# Side-chain edits in an antibody Fv against an Acinetobacter DUF7668 protein

The target was a DUF7668 domain-containing protein from Acinetobacter: MITDVPVVYDKETASQVPTVWRETLIRIVEAFKNNDLSAISRIEGVQNIELEHLQEIAENITDYGETLVSLPDETWKTSQALWMGFCWDVILDLFTEREGRSDLILSIRVFETDGVFDYSIQDIYVP

The starting Fv, with its heavy and light chains each numbered sequentially: VH: EVQLVQSGAEVKKPGSSVKVSCKASGYTFNKYAISWVRQAPGQGLEWMGEIKPKFGTTYYAQKFQGRVTITADESTSTAYMELSSLRSEDTAVYYCARSDKVTKANLAYWGQGTLVTVSS VL: NFMLTQPHSVSESPGKTVTISCTRSSGDIRSTHIQWYQQRPGSAPTTVIYRNNERPSGVPDRFSGSIDSSSNSASLTISGLKTEDEADYYCQSFDPFFRQLVFGGGTKLTVL

Here is the predicted structure of the unmutated complex.
Amino acid sequence: MITDVPVVYDKETASQVPTVWRETLIRIVEAFKNNDLSAISRIEGVQNIELEHLQEIAENITDYGETLVSLPDETWKTSQALWMGFCWDVILDLFTEREGRSDLILSIRVFETDGVFDYSIQDIYVP
Amino acid sequence: EVQLVQSGAEVKKPGSSVKVSCKASGYTFNKYAISWVRQAPGQGLEWMGEIKPKFGTTYYAQKFQGRVTITADESTSTAYMELSSLRSEDTAVYYCARSDKVTKANLAYWGQGTLVTVSS
Amino acid sequence: NFMLTQPHSVSESPGKTVTISCTRSSGDIRSTHIQWYQQRPGSAPTTVIYRNNERPSGVPDRFSGSIDSSSNSASLTISGLKTEDEADYYCQSFDPFFRQLVFGGGTKLTVL
Repeated sequence: MITDVPVVYDKETASQVPTVWRETLIRIVEAFKNNDLSAISRIEGVQNIELEHLQEIAENITDYGETLVSLPDETWKTSQALWMGFCWDVILDLFTEREGRSDLILSIRVFETDGVFDYSIQDIYVP
Repeated sequence: EVQLVQSGAEVKKPGSSVKVSCKASGYTFNKYAISWVRQAPGQGLEWMGEIKPKFGTTYYAQKFQGRVTITADESTSTAYMELSSLRSEDTAVYYCARSDKVTKANLAYWGQGTLVTVSS
Repeated sequence: NFMLTQPHSVSESPGKTVTISCTRSSGDIRSTHIQWYQQRPGSAPTTVIYRNNERPSGVPDRFSGSIDSSSNSASLTISGLKTEDEADYYCQSFDPFFRQLVFGGGTKLTVL
């Protein structure tokens, strides 16, 4: 049974990542995993980002030295979202072939306009 | 080799401002954040804020919000920290430090420090 | 925001092992990574451990870092203690939601 995780407007307490965002987040990670940065522009709801920025983010993965895998369901148990008053900051745990859960996170900001969500890719790094 | 070279010591009066420079070399300046950290005599390290030079994005420690301004000049590869409304308790050594690219919380390279003395 | 608490001082004899603790006040210590800095008198700090337990190039393997989730703390362990290890040591972490670097209060290590 898949538990629905709602969108939360609480500036004090981080929540699990809302279920409604998960498909988009999975597609973002797949683009980085496959080193298919051009695919980012084709993901519905993802805000435009310069190719130079995407390349800098991808370099962080290369410098980290491990190979990303598709997000497993385990990520939803540990990844967090926090309402900042005008957007959510999302910290998404990434996984690699050798490590399983890695030290890398995907940092995303999520914005809402009339119930529609937009996603702004911030970075992939070790916090 | 990565180097961060800071401006020289300063003596300031209460109520004035100080601006410390940090000249970076040996790497691509706009790819890495620069933090400012101070240390009062006999005291610990205190983070003041950071800048990502490429877009001028800044984050400040809450304690210094409204008194500190951090800037960067990409053409000279130099970061600046300006602290206003100086008080005697602002007497400290001020360091600039560069983050790692991937482990961004790691302040991997430090300047030599700049002593700022605030006295009547 | 959270605080990182360290003992004010520790001391130990050359050749022995010392452990310096770093306790996080709120939130799970595993949610971010701990860095450790060494600062000798008159000098800028240098990283001796990052990412909880990684050593920068040039840092001897007698320096190690660990995390204890049950006490919500990190530890820096220095084995084979040398007089040159006498310094101040700071733990440091990062709050990714508030974009704040947080330092511990520092620990003076005396090697007697």

All structures and binding effects here were computed rather than measured, and they may be mistaken.

## Heavy CDR3 and light CDR2

The first candidate combined heavy V102M and K104S, both in CDR3. The valine had rested against target N60, Y64 and V126, while the lysine had formed a salt bridge with target D123 and lain along Y125. Both had made backbone hydrogen bonds with target V126. After these edits, the binder was predicted to bind far more loosely. It shifted position, leaving the methionine grazing target R98 and D103 and the serine against V126 and P127. Either edit could have unseated the loop, and the starting design remained the template for further edits.

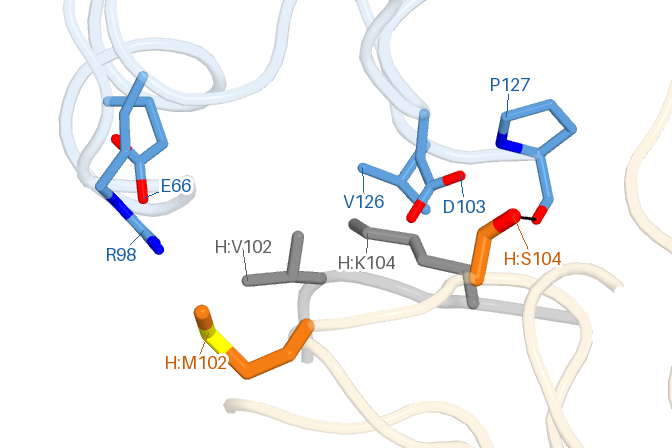
Heavy V102M and K104S near target R98, D103, V126 and P127, with the old binder laid onto the new pose, old side chains gray, new ones orange and target residues blue. Only one of the repeated predictions is pictured each time, with dashes for its possible hydrogen bonds; the discussion ignores those that don't recur across predictions.

Heavy K101Y replaced a CDR3 lysine that had paired with target E59 and hydrogen-bonded to N60 and the E56 backbone. The computed verdict was a loss. Tyrosine hydrogen-bonded to all three and also touched target D63, but the salt bridge was gone. This acidic helix probably suited a positive charge better than a neutral ring.

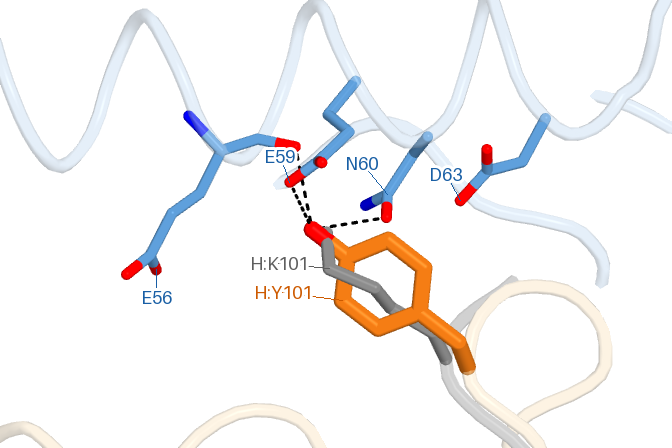
Heavy K101Y beside target E56, E59, N60 and D63.

Light R51K altered a CDR2 arginine that had formed a salt bridge with target D103 and leaned on V126. Here the edit left predicted affinity about the same, and the template was kept. Lysine preserved the salt bridge without touching target V126, suggesting that charge mattered more than the arginine's shape.

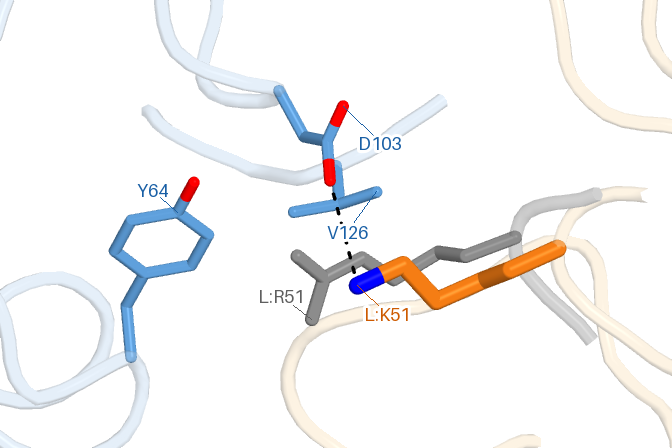
Light R51K with target Y64, D103 and V126.

The next candidate paired heavy K104E with light R51L, replacing the salt-bridge partners of target D123 and D103, respectively. According to the structural model, binding decreased. The glutamate still lay against target Y125 but put a negative charge near D123, and the leucine only brushed V126. Repulsion and the missing charge pairs could each have contributed.

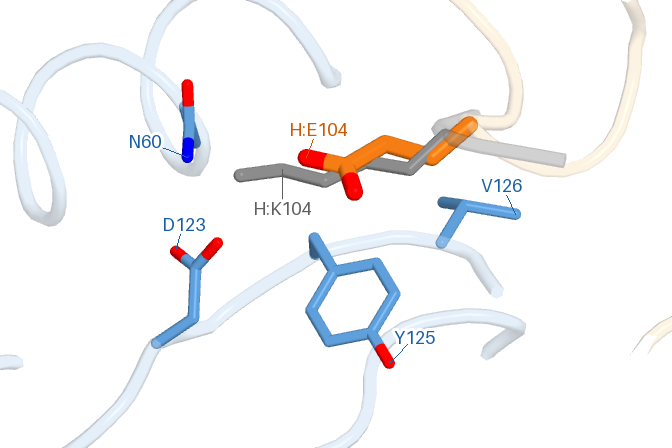
Heavy K104E among target N60, D123, Y125 and V126.

Heavy V102T put a hydroxyl in place of a methyl on the valine nestled against target N60, Y64 and V126. The edit compromised predicted affinity. Threonine kept its contacts with target V126, backbone bond included, but lost N60 and Y64. Because the two side chains are nearly the same shape, the likely lesson was that this spot preferred a nonpolar surface.

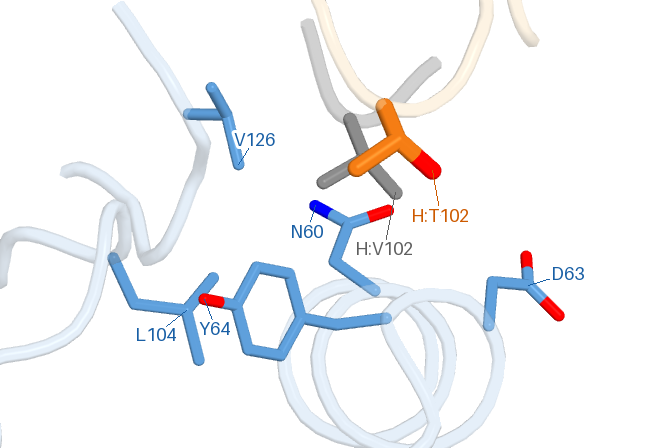
Heavy V102T with target N60, D63, Y64, L104 and V126.

## The loops around heavy CDR3

Heavy K31Q, in CDR1, came with light R51M. The old residues had paired with target E59 and D103, respectively. With both edits, the binder was expected to bind more loosely. Glutamine hardly reached target E59, while methionine lay against D103 and V126. Neutral contact apparently could not replace charge pairing, although the cost could not be divided between the sites.

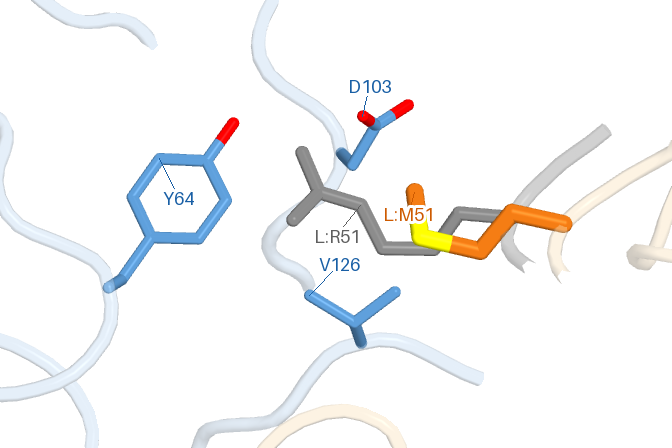
Light R51M beside target Y64, D103 and V126.

Another candidate joined heavy K54R, in CDR2, with heavy K104G. The first lysine had bridged to target E52 and E56, and the second had engaged D123, Y125 and V126. The prediction came back as a loss. The binder moved, the arginine found no stable partner, and the glycine only skimmed target V126 and P127. Glycine may have loosened CDR3, though the arginine could have shared the blame.

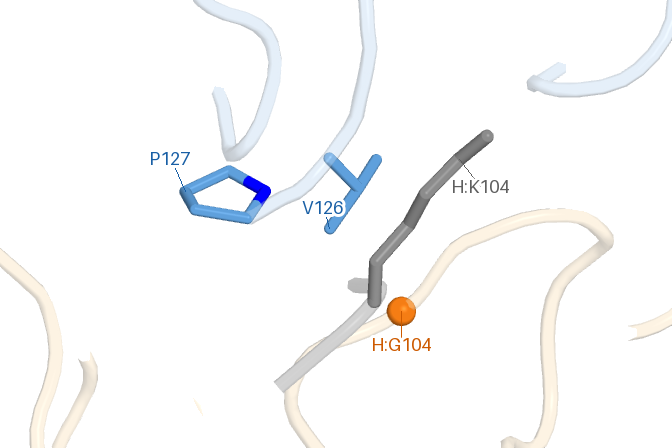
Heavy K104G near target V126 and P127, with the old binder laid onto the new pose.

Heavy A105T and light F97P changed both CDR3 loops. The alanine had scarcely met target P127, whereas the phenylalanine had spread across target A14, Q80, A81, L82, D89 and I91. Together the edits lowered modelled affinity. Threonine gained a hydrogen bond to the target P127 backbone, but proline reached only A14, Q80 and L82. Losing the broad aromatic contact plausibly outweighed anything the new bond offered.

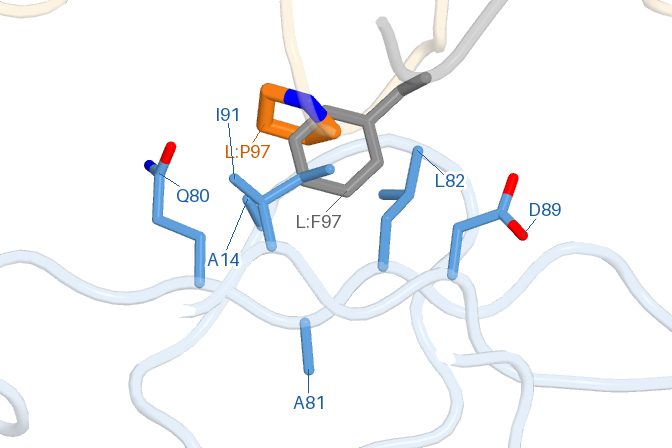
Light F97P over target A14, Q80, A81, L82, D89 and I91.

Heavy K54H and V102W replaced the lysine paired with target E52 and E56 and the valine seated against N60, Y64 and V126. In the model, binding decreased sharply. Histidine made only glancing contact with the two glutamates, as did tryptophan with target D63 and V126, and heavy K101 lost its bonds to the helix. Tryptophan was probably too bulky for the valine's place, though the lost CDR2 salt bridges could also have counted.

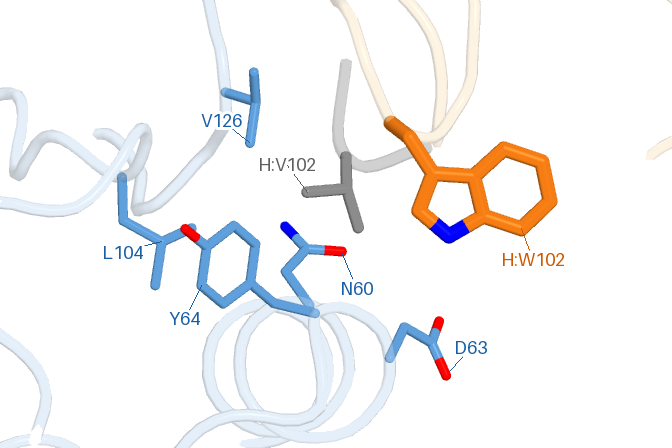
Heavy V102W with target N60, D63, Y64, L104 and V126.

Heavy A105V enlarged the alanine at the edge of target P127, while light R51V shortened the side chain that had reached target D103 and V126. The pair severely compromised predicted affinity. Heavy V105 settled against target P127, but light V51 made no lasting contact, and heavy K104 lost its backbone bond to target V126. The missing light-chain charge was a likely cause, perhaps alongside crowding in heavy CDR3.

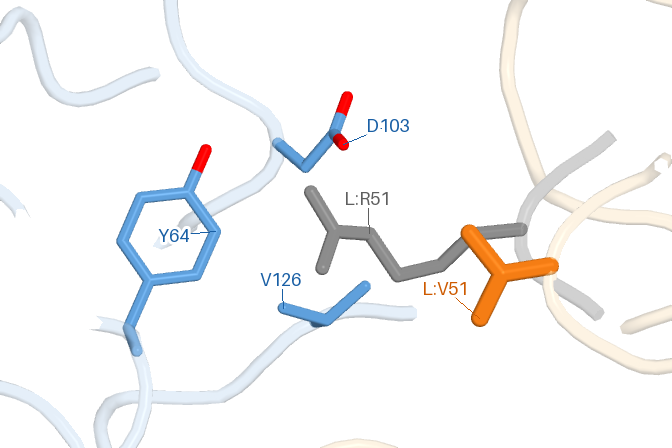
Light R51V with target Y64, D103 and V126.

## Contacts near the target's C-terminal end

Heavy T103I changed a CDR3 threonine that had rested on target V126. After this edit, the binder was predicted to bind more tightly, and the candidate became the template. Isoleucine touched the same valine, probably offering it a better hydrophobic match. Elsewhere, heavy K52 paired with target E56 and light F98 met target M84, while light R51 left target V126.

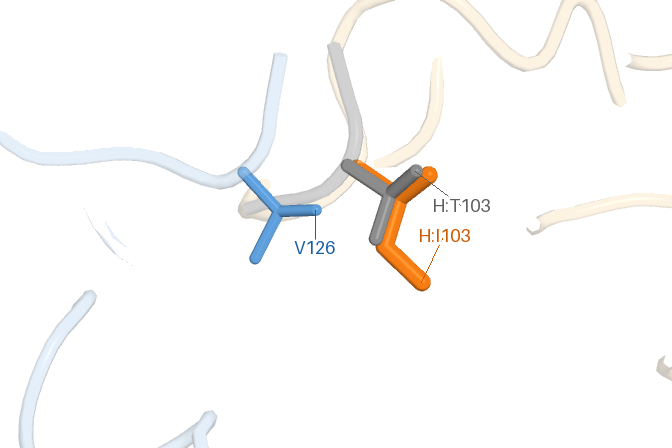
Heavy T103I against target V126.

On that template, heavy K54L and K104R replaced the lysine paired with target E52 and E56 and the one contacting D123, Y125 and V126. The computed verdict was roughly neutral, and neither edit was carried forward. Arginine reproduced the contacts of its predecessor, while leucine lay against target E56 with no salt bridges. Those CDR2 bridges seemed dispensable, unless the arginine had offset their loss.

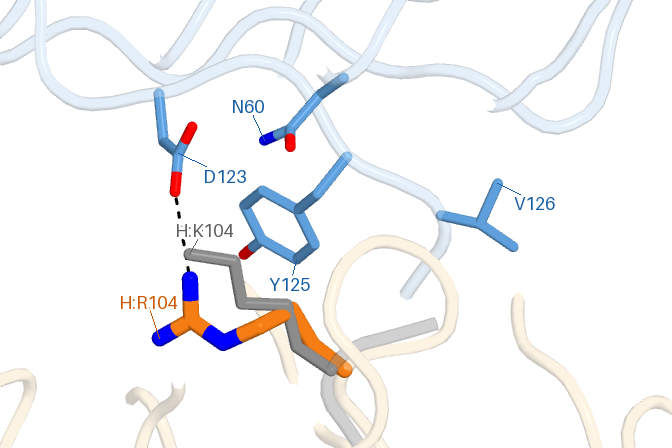
Heavy K104R among target N60, D123, Y125 and V126.

Light H33N, in CDR1, came with light F94V, in CDR3. The histidine had hydrogen-bonded to target D103 and the P127 backbone and touched V126; the phenylalanine had covered target Y125 and P127. These edits raised predicted affinity, and both entered the template. Asparagine still hydrogen-bonded to target D103 and P127, valine retained P127, and light R99 now lay against target Y125. Smaller side chains may have let their neighbours settle, but the contacts did not clearly explain the gain or single out either edit.

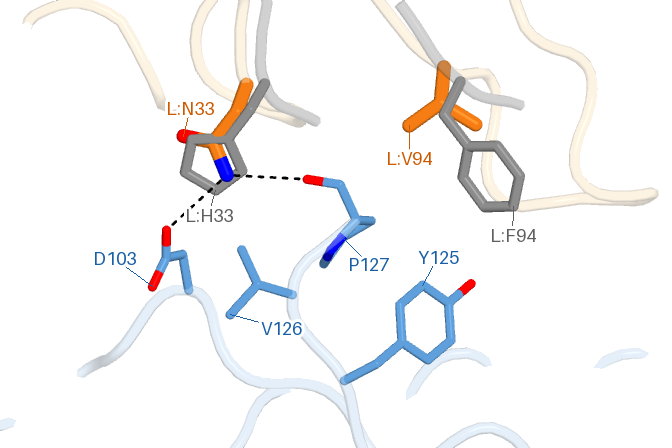
Light H33N and F94V around target D103, Y125, V126 and P127.

## The light-chain loops and adjoining heavy CDR3

Light R51T removed the arginine that, in this template, had paired with target D103 and hydrogen-bonded to Y64. According to the model, binding fell steeply. Threonine scarcely reached target D103 or V126, and light N33 lost its bond to target P127. Set beside the tolerated lysine, this single edit suggested that the position needed a long, positively charged side chain.

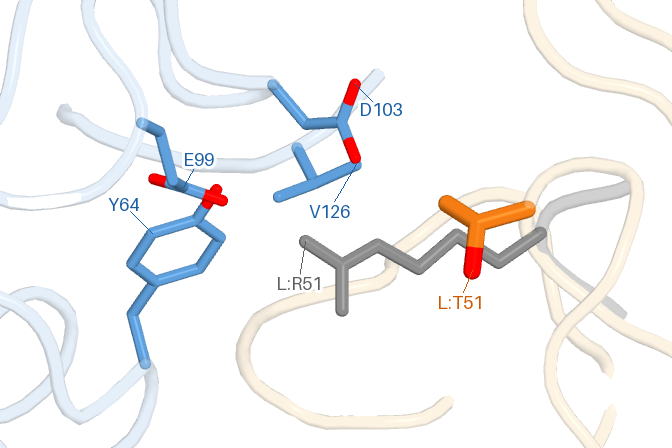
Light R51T with target Y64, E99, D103 and V126.

Light F97D replaced the ring spanning target A14, Q80, A81, L82, D89 and I91. The edit weakened predicted affinity and was not kept. Aspartate made only a hydrogen bond to target Q80. Like proline, it probably covered too little of this partly hydrophobic patch, and its charge was an unlikely match for a surface containing target D89.

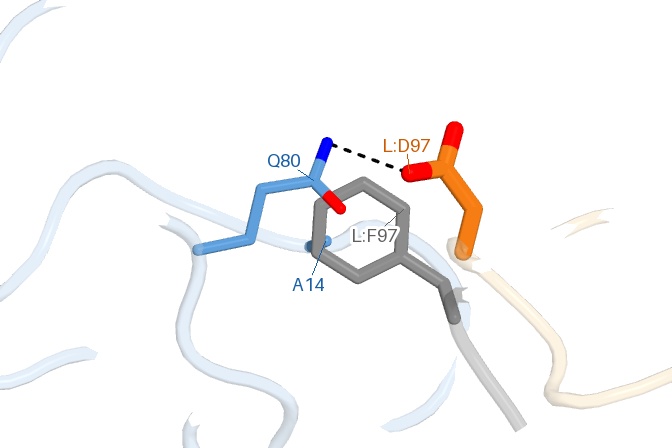
Light F97D near target A14 and Q80, with the old binder laid onto the new pose.

Heavy K104I was combined with light N33Y. The lysine had engaged target D123, Y125 and the V126 backbone, and the asparagine had hydrogen-bonded to target D103 and P127. After these edits, the binder was expected to bind more tightly, and both were kept. Isoleucine retained only target Y125, while heavy K52 took over the salt bridge to target D123. Tyrosine bonded to target D103 and, through its backbone, P127, and pressed against D103 and V126. The added packing and the substitute charge pair may have made the lysine unnecessary, but neither edit was tested alone.

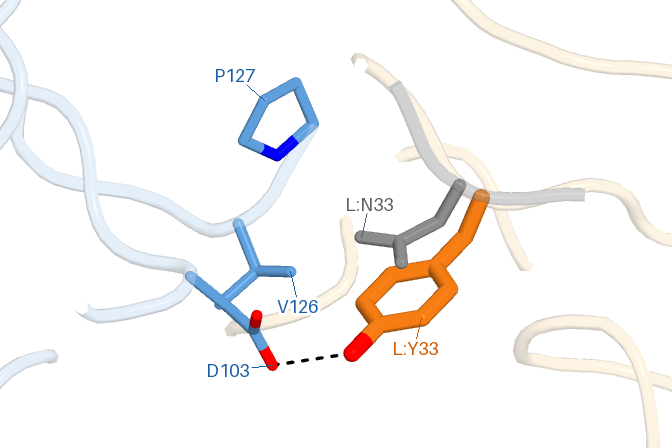
Light N33Y against target D103, V126 and P127.

## The whole interface

This last candidate was the best overall and was predicted to bind far better than the start. It carried heavy T103I and K104I, light F94V, and light H33Y, reached by way of asparagine.

Its sequence was: VH: EVQLVQSGAEVKKPGSSVKVSCKASGYTFNKYAISWVRQAPGQGLEWMGEIKPKFGTTYYAQKFQGRVTITADESTSTAYMELSSLRSEDTAVYYCARSDKVIIANLAYWGQGTLVTVSS VL: NFMLTQPHSVSESPGKTVTISCTRSSGDIRSTYIQWYQQRPGSAPTTVIYRNNERPSGVPDRFSGSIDSSSNSASLTISGLKTEDEADYYCQSVDPFFRQLVFGGGTKLTVL

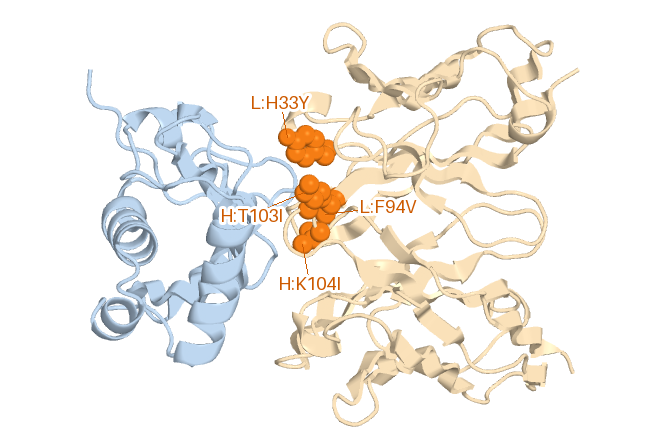
The final complex, with the target pale blue, the binder pale orange and side chains that differ from the start shown as orange spheres.

The predictions favored close, largely nonpolar packing around target Y125, V126 and P127. Heavy 102 did best as a compact valine, and heavy 103 preferred isoleucine to threonine. Heavy I104, light Y33 and light V94 suited the same region, although each arrived as part of a pair. On the neighbouring strands, light 97 did best with its broad aromatic ring.

The predictions also favored positive charge at particular acidic sites: arginine or lysine at light 51 for target D103, and lysine at heavy 101 for target E59 and D63. Charge at heavy 54 and 104 appeared replaceable, at least alongside other edits.

The changes to avoid, by these predictions, were an uncharged residue at light 51, tyrosine at heavy 101, a polar residue at heavy 102 and a small or acidic one at light 97. Paired edits also cautioned, less directly, against bulk at heavy 102 and against glycine, serine or glutamate at heavy 104.